Nanobody designs against a MerR family protein from Pyrinomonas

The starting design was a 118-residue nanobody (VHH) modelled against a MerR HTH family regulatory protein from Pyrinomonas, or possibly one domain of it. All structures and binding effects described here came from computation, and none was measured. Residues are numbered sequentially along each chain, without an antibody numbering scheme.

Target sequence: MTTTAFVRLTDFDLDEPLAIEEVAEATGAHERLLHRLVQSGLLEAIWNEAGKPMLTTRTMLRFRRMQRLHRDLGVNFAGAAVILDLLDRIEQMRRELDNLHEKF

Starting nanobody sequence: EVQLVESGGGLVQAGGSLRLSCAASGSPFPALFMRWYRQAPGKQRELVASIVLSGFTTYVDSVKGRFTISRDNAENTLYLQMNSLKPEDTAVYYCWDLYVTDDARTYWGQGTQVTVSS

Predicted starting complex, target first:
Amino acid sequence: MTTTAFVRLTDFDLDEPLAIEEVAEATGAHERLLHRLVQSGLLEAIWNEAGKPMLTTRTMLRFRRMQRLHRDLGVNFAGAAVILDLLDRIEQMRRELDNLHEKF
Amino acid sequence: EVQLVESGGGLVQAGGSLRLSCAASGSPFPALFMRWYRQAPGKQRELVASIVLSGFTTYVDSVKGRFTISRDNAENTLYLQMNSLKPEDTAVYYCWDLYVTDDARTYWGQGTQVTVSS
Repeated sequence: MTTTAFVRLTDFDLDEPLAIEEVAEATGAHERLLHRLVQSGLLEAIWNEAGKPMLTTRTMLRFRRMQRLHRDLGVNFAGAAVILDLLDRIEQMRRELDNLHEKF
Repeated sequence: EVQLVESGGGLVQAGGSLRLSCAASGSPFPALFMRWYRQAPGKQRELVASIVLSGFTTYVDSVKGRFTISRDNAENTLYLQMNSLKPEDTAVYYCWDLYVTDDARTYWGQGTQVTVSS
């Protein structure tokens, strides 16, 4: 990084919006699947100025993890989403436990 | 660590052409996404064009038909062919790469100035 202004340009890289057709192309999924997962609340979408649904880089990475669980374990996408939420909660609890140990 | 270096910017008259390049070094595999962004003085950075590893491209409406994004996956290099340039295309152009393994990493270049005179 060469300037403070340049550093600020990278603040939201994981929140950078991707078009659904781009995510479909990058992940090998059909667009209809991605739209259905957004509609069902299993993937979070944001909307651009034209009202078109977009996925963040963070959401695409989550979808790729769901695809691996679906492919490798045979769970449906709802089950994959639950697994990922539980894993995130476990990691959060581990960090909270570590913080409490540091205070004692 | 990946480093991105843009080149090919400069001063050109309206209606002219420029070809930008962005060379990536330090990665053993190609980026999943590569993009060009631009930022004009006093304005927010805006997306110009995007290309996926597969070659799938998207463009902002203001550059469709004038700009062509492309990539060479073997050389890990990104290009932007800019034709029919207009004064409103004047900006610093940045390349942006997304690399995905088990995790994700994003990288920005330092930018190259494009100035289009009337």

The nanobody sat across an acidic helix, the loop before it and a more hydrophobic helical surface nearby. In CDR1, Leu32 rested on target Ala26, and Phe33 lay against Leu18, Glu22, Ala26 and Met60. Binder Arg35 formed salt bridges with Glu16 and Glu22 and a hydrogen bond to the backbone of Pro17, while framework Tyr37 hydrogen-bonded to Glu16 and leaned on it.

In CDR2, Val52 and Phe56 covered the target helix from Glu21 to Ala26, and Ser50 and Thr58 hydrogen-bonded to Glu22. From CDR3, Leu98 met target Thr57, Val100 and Ala104 met Leu61, and Thr106 hydrogen-bonded to Asp13. This design served as the first running best.

Round 1. F56N+A104L changed binder Phe56, which lay over target Glu21, Glu22 and Glu25, and Ala104, which touched Leu61. In this variant, the predicted interaction with the target was greatly weakened, and the changes were dropped. No reliable pose emerged. Asparagine may have covered too little of the helix, or leucine may have been crowded against Leu61, but the pair could not be separated here.

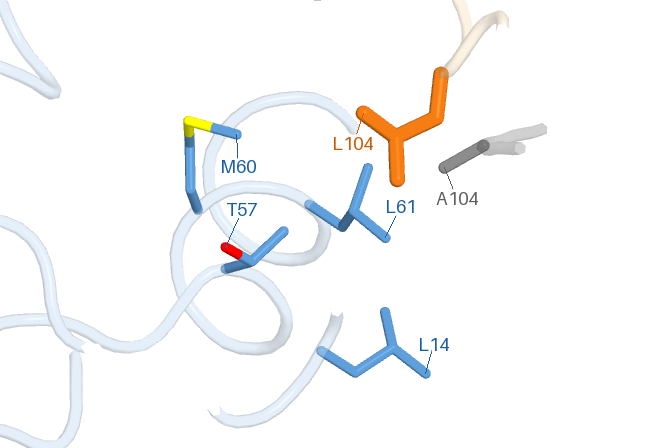
A104L beside target Leu14, Thr57, Met60 and Leu61, with the old side chain in gray, the new one in orange and target residues in blue, as in all the close-ups. Each close-up shows one of several predicted models, with close polar atoms joined by dashes; the discussion ignores those that don't recur across predictions.

Round 2. P28T+S54N replaced binder Pro28, which had no lasting contact with the target, and Ser54, which only grazed Glu25. With these changes, the modelled association seemed to improve, and the variant became the running best. Asn54 hydrogen-bonded to target Glu25, while Thr28 stayed out of contact. Binder Leu32 also reached Met60, and Tyr37 stopped leaning on Glu16. The longer amide plausibly reached the carboxylate more easily than serine had, although an effect of removing proline from CDR1 could not be excluded.

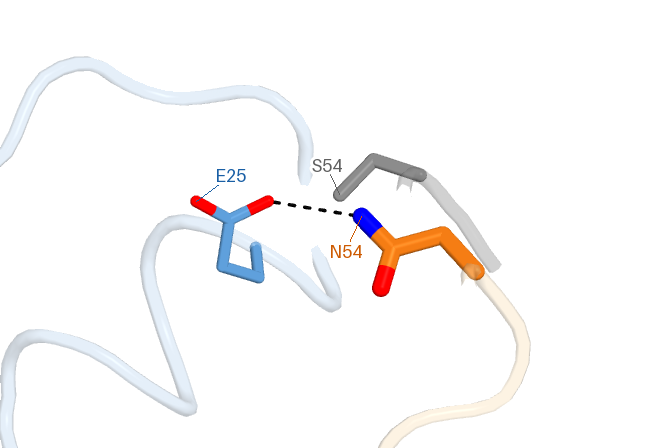
S54N next to target Glu25.

Round 3. F56N was tried alone, replacing the binder ring that lay over target Glu21, Glu22 and Glu25. Next to the running best, the variant was predicted to bind far worse and was set aside. It had no dependable pose. Glutamate has a nonpolar stretch beneath its charged tip, and a flat ring can probably cover several such stretches where a small amide cannot. This change was enough to account for round 1, leaving the effect of A104L unknown.

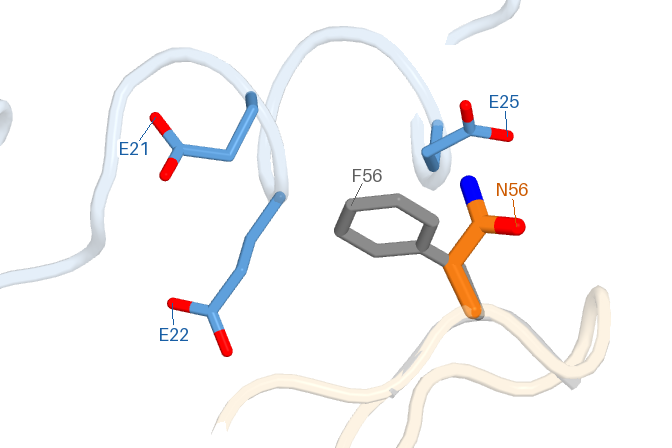
F56N with target Glu21, Glu22 and Glu25, the variant laid onto the earlier design's pose.

Round 4. V52L lengthened binder Val52, which nestled against target Glu22, Glu25 and Ala26. Computed affinity relative to the running best fell sharply, so valine stayed. The variant could not be placed on the target with confidence. Valine probably fitted closely against the helix, leaving little room for a side chain that branches farther out.

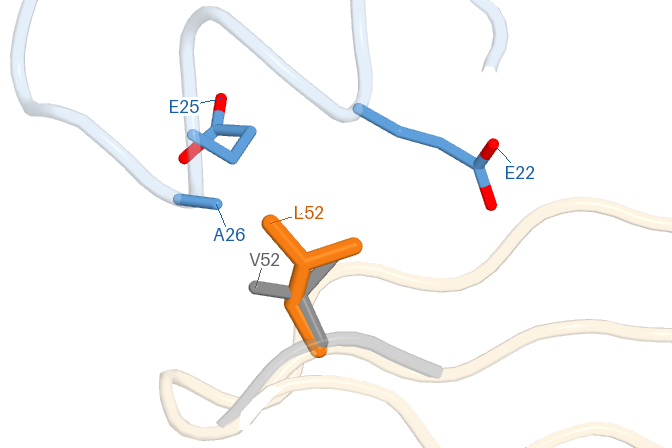
V52L with target Glu22, Glu25 and Ala26, the variant laid onto the earlier design's pose.

Round 5. N54S+F56Y reverted binder Asn54, which hydrogen-bonded to target Glu25, and added a hydroxyl to Phe56, which covered Glu21, Glu22 and Glu25. In this variant, the predicted interaction was weakened, and neither change was kept. The pose shifted, yet Ser54 also bonded to Glu25 and Tyr56 covered the same three glutamates. The contacts therefore did not explain the decline, and either change could have caused it. An aromatic ring at 56 did at least remain compatible with a defined pose.

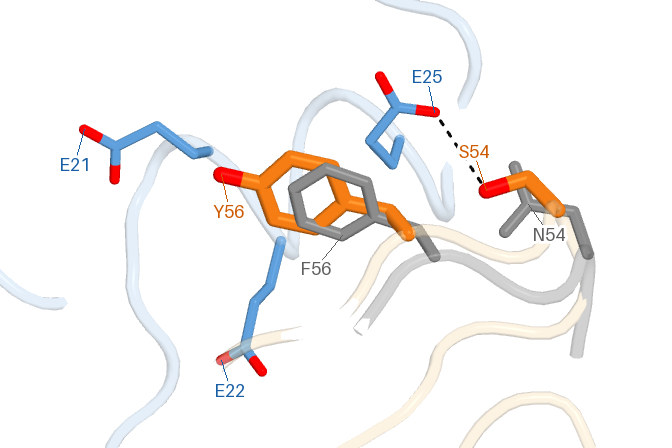
F56Y and N54S with target Glu21, Glu22 and Glu25.

Round 6. L98V shortened binder Leu98, which pressed against target Thr57. With L98V, the modelled association seemed to deteriorate severely, and the running best stood. No trustworthy pose was found. Valine is also hydrophobic, so the result suggested that leucine's reach or shape mattered for meeting Thr57.

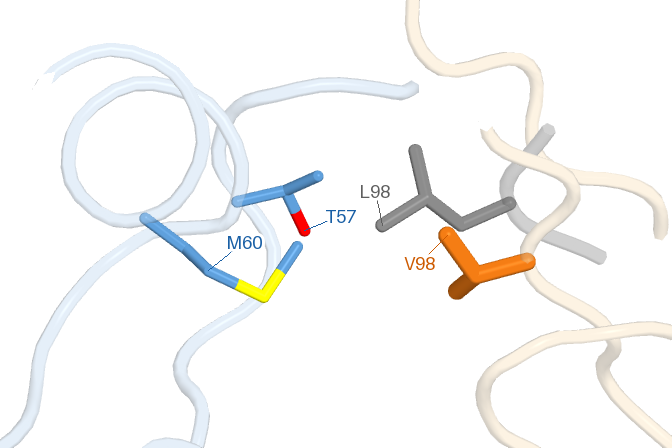
L98V near target Thr57 and Met60.

Round 7. L98N put a polar amide in place of the same binder leucine, against target Thr57. Next to the running best, this variant was expected to bind much worse and was discarded. Its placement was again uncertain. Asparagine branches at the same point as leucine, so together with round 6 this suggested that the position needed both sufficient length and a nonpolar surface.

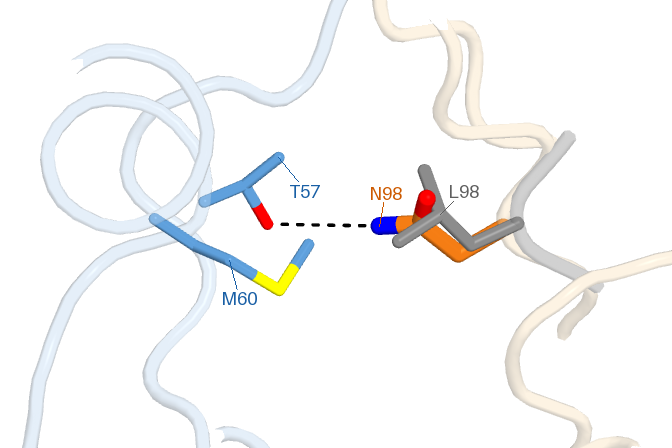
L98N near target Thr57 and Met60.

Round 8. L32F+R105F+T106Y introduced three aromatic residues into the binder. Leu32 had rested on target Ala26 and Met60, Arg105 had brushed Asp11 and Phe12, and Thr106 had lain against Asp13. Predicted affinity fell steeply, and none of the changes was kept. No convincing pose remained. Added bulk at 32 or 106 could have crowded the interface, but no single change could be blamed.

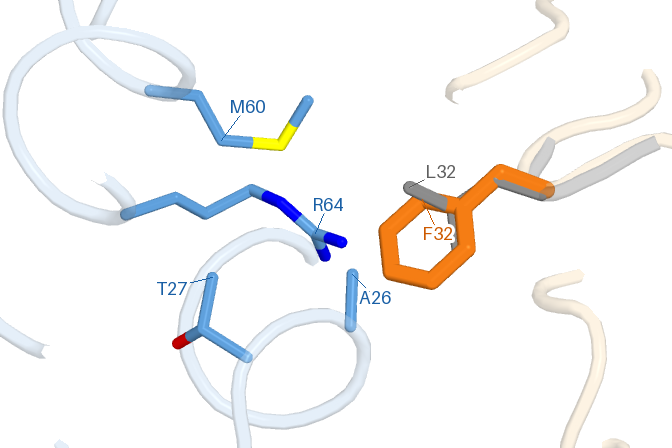
L32F with target Ala26, Thr27, Met60 and Arg64, the variant laid onto the earlier design's pose.

Round 9. V100L enlarged binder Val100, which touched target Leu61. In the V100L variant, the computed interaction was weakened by a wide margin, and valine was retained. The binder had no settled position on the target. A larger hydrophobic residue might seem a good partner for Leu61, but it may have lacked room or disturbed the shape of CDR3.

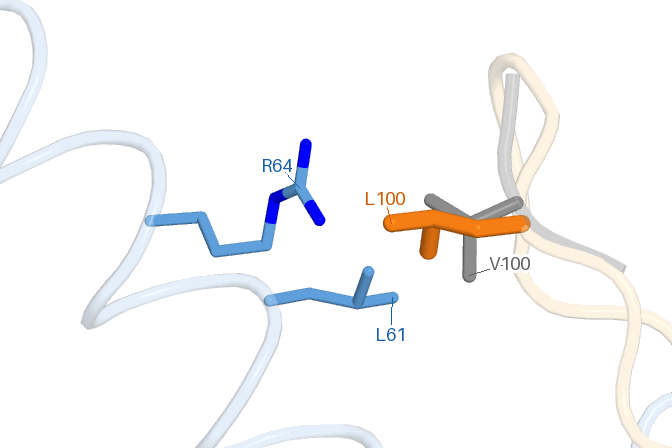
V100L beside target Leu61 and Arg64.

Round 10. T58I replaced binder Thr58, which hydrogen-bonded to target Glu22. With T58I, the predicted association seemed to improve, and this became the running best. Ile58 gave up the hydrogen bond and rested against Glu22 instead. Isoleucine kept threonine's branching and added nonpolar surface, which probably suited the glutamate's carbon chain. The lost bond may have cost little because binder Arg35 and Ser50 already served that carboxylate.

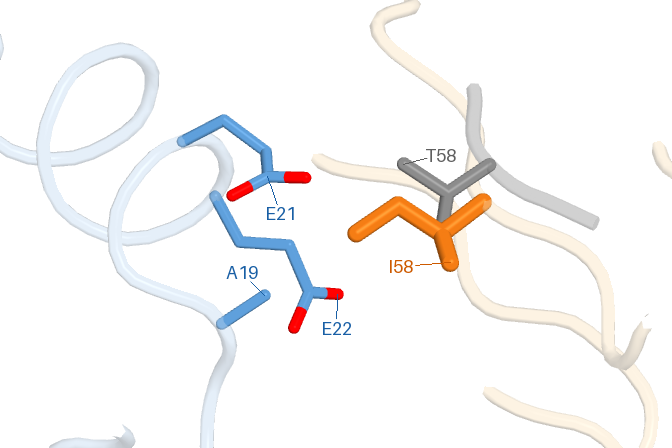
T58I with target Ala19, Glu21 and Glu22.

Round 11. T106S removed a methyl group from binder Thr106, which lay against target Asp13 and hydrogen-bonded to it. Next to the running best, the variant was predicted to bind about equally well, and it was not adopted. Ser106 kept both interactions, although binder Val100 lost touch with Leu61. The methyl group apparently contributed little.

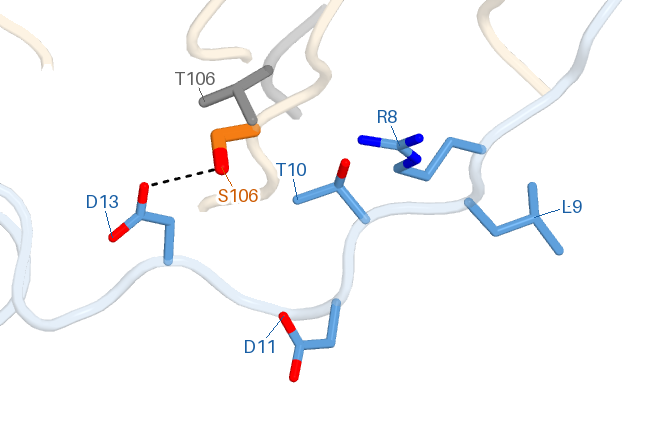
T106S with target Arg8, Leu9, Thr10, Asp11 and Asp13.

Round 12. V52A trimmed binder Val52, which sat against target Glu22, Glu25 and Ala26. Modelled affinity relative to the running best fell a long way, and the change was rejected. The variant gave no reliable pose. Alanine probably left a gap against the helix. Since leucine had also fared badly, the site appeared to need something close to valine's size and shape.

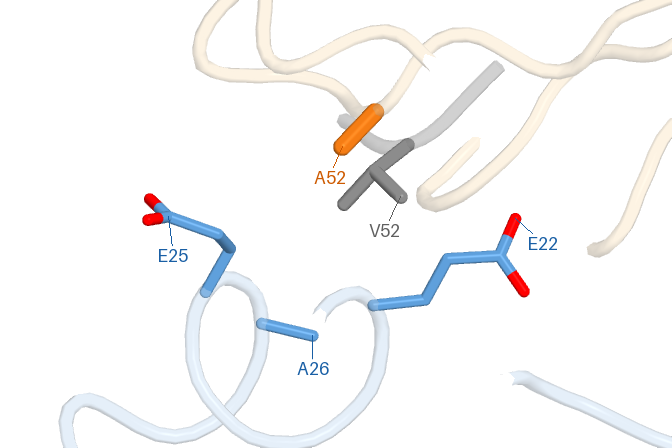
V52A with target Glu22, Glu25 and Ala26.

Round 13. F56N+L98E+R105Q changed binder Phe56, over target Glu21, Glu22 and Glu25, along with Leu98, against Thr57, and Arg105, which by then made no regular contact. In this variant, the predicted interaction was greatly weakened, and the running best was unchanged. No pose could be trusted. F56N and other replacements of Leu98 had each been very damaging alone, so the result was unsurprising and said nothing separate about R105Q.

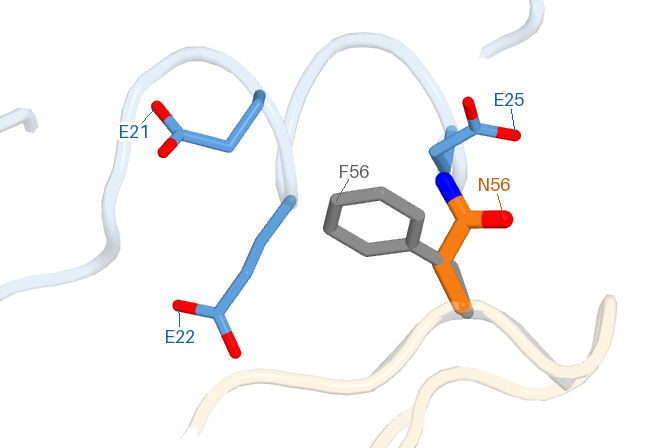
F56N with target Glu21, Glu22 and Glu25, the variant laid onto the earlier design's pose.

Round 14. M34R+D103T+T106S changed binder Met34 and Asp103, neither in sustained contact with the target, and Thr106, which touched and hydrogen-bonded to Asp13. With these changes, the computed association seemed to improve, and all three entered the running best. The pose shifted. Arg34 stayed clear of the target, Thr103 grazed Leu61, Ser106 touched Asp13 without the hydrogen bond, and binder Val100 left Leu61.

These contacts did not explain the gain. T106S alone had been neutral, which pointed to the other changes or to the combination. Both M34R and D103T made the binder more positive, which may have suited this acidic site, though they could also have altered how the loops sat.

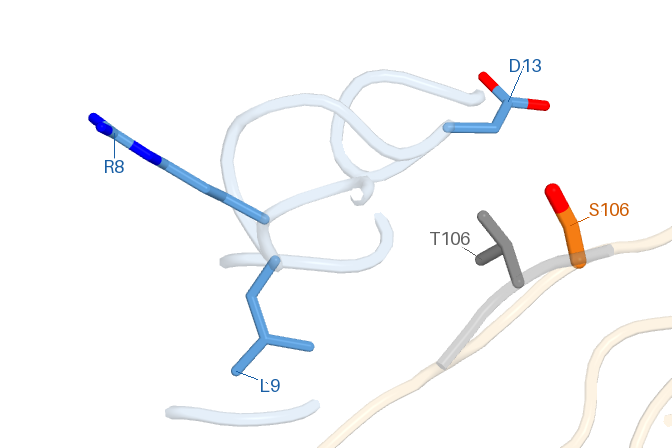
T106S with target Arg8, Leu9 and Asp13.

Round 15. F56I+A104S+S106R replaced binder Phe56, over target Glu21, Glu22 and Glu25, as well as Ala104, against Leu61, and Ser106, against Asp13. Next to the running best, the variant was predicted to bind far worse and was not carried forward. Without a dependable pose, there was no evidence that Arg106 paired with Asp13. Loss of the ring at 56 was a likely contributor, but the polar residue beside Leu61 or the bulk at 106 could also have mattered.

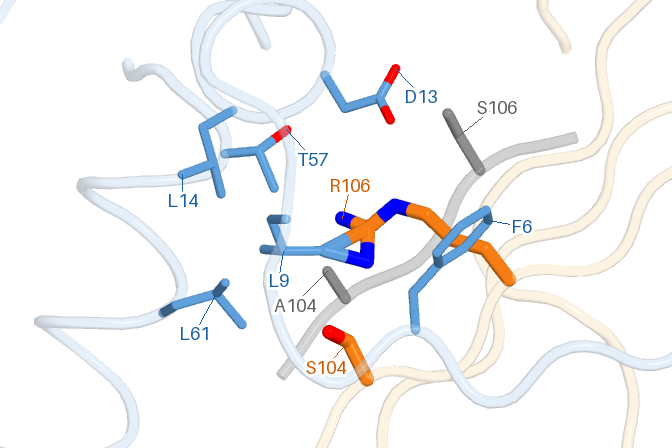
A104S and S106R with target Phe6, Leu9, Asp13, Leu14, Thr57 and Leu61.

Round 16. F56V+I58T+T101D changed binder Phe56, on target Glu21, Glu22 and Glu25, together with Ile58, on Glu21 and Glu22, and Thr101, which lightly touched Arg64. Expected affinity fell sharply, and the changes were dropped. The variant could not be positioned with confidence. It removed the ring and undid round 10, probably stripping much of the nonpolar cover from the helix. Any effect of Asp101 near Arg64 could not be judged.

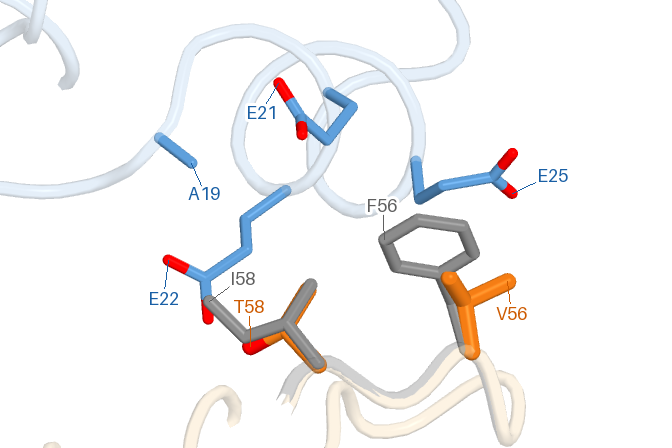
F56V and I58T with target Ala19, Glu21, Glu22 and Glu25, the variant laid onto the earlier design's pose.

Round 17. R35Y replaced binder Arg35, which formed salt bridges with target Glu16 and Glu22 and hydrogen-bonded to the Pro17 backbone. In the R35Y variant, the predicted interaction was severely weakened, so arginine stayed. Tyr35 lay against Glu22 and hydrogen-bonded to it, but the salt bridges and backbone bond were gone and the pose moved. Binder Val100 gained contact with Met60, while Leu32 lost Met60, Tyr37 lost its bond to Glu16, and Phe56 lost Glu22. A neutral ring apparently could not replace a positive group linking the target's loop and helix.

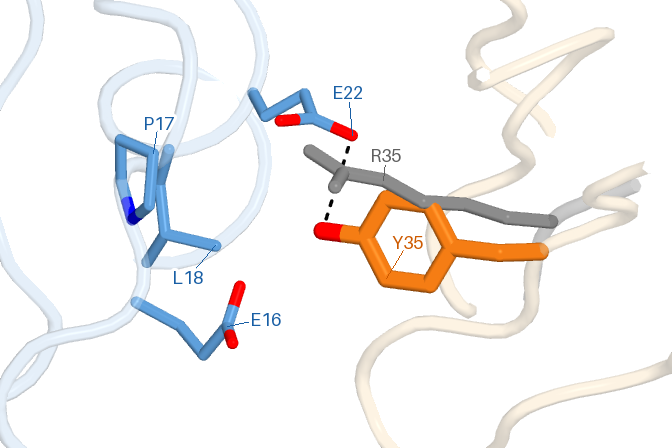
R35Y with target Glu16, Pro17, Leu18 and Glu22.

The best design overall was the one from round 14, carrying P28T+M34R+S54N+T58I+D103T+T106S. It was predicted to bind far better than the starting design, and its interface was modelled with confidence.

Final nanobody sequence: EVQLVESGGGLVQAGGSLRLSCAASGSTFPALFRRWYRQAPGKQRELVASIVLNGFTIYVDSVKGRFTISRDNAENTLYLQMNSLKPEDTAVYYCWDLYVTDTARSYWGQGTQVTVSS

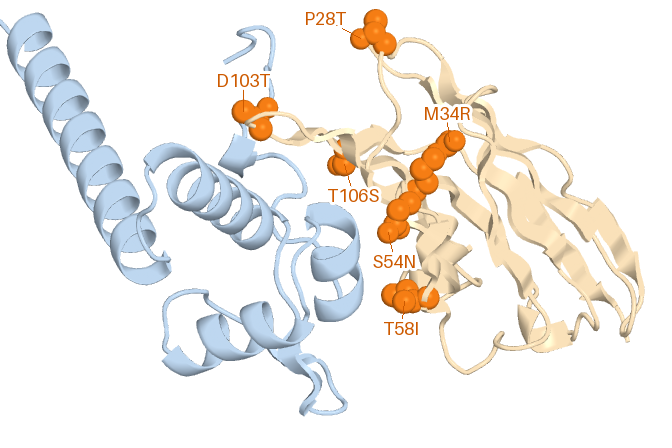
The whole final complex, with the target in pale blue, the binder in pale orange and the side chains that differ from the start as orange spheres.

In the final model, binder Trp96 hydrogen-bonded to target Asp13 and lay against Glu16, Val100 rested on Arg64, and Asp102 formed a salt bridge with Arg68. Trp96, Asp102, Phe33, Tyr37 and Ser50 all contacted the target but were never varied, so their importance remained untested.

Against this target, the predictions favored a positive charge among the glutamates, surrounded by closely fitted nonpolar side chains. On the binder, that meant arginine at 35 to bridge target Glu16 and Glu22, with valine at 52, phenylalanine at 56 and isoleucine at 58 covering the acidic helix. Asparagine at 54 beside Glu25 was favored too, though never tested alone. In CDR3, the predictions preferred leucine at 98 against Thr57 and valine at 100, and accepted either serine or threonine at 106 beside Asp13. They argued against removing the charge at 35 or the ring at 56, resizing Val52, enlarging Val100, and making Leu98 shorter or polar.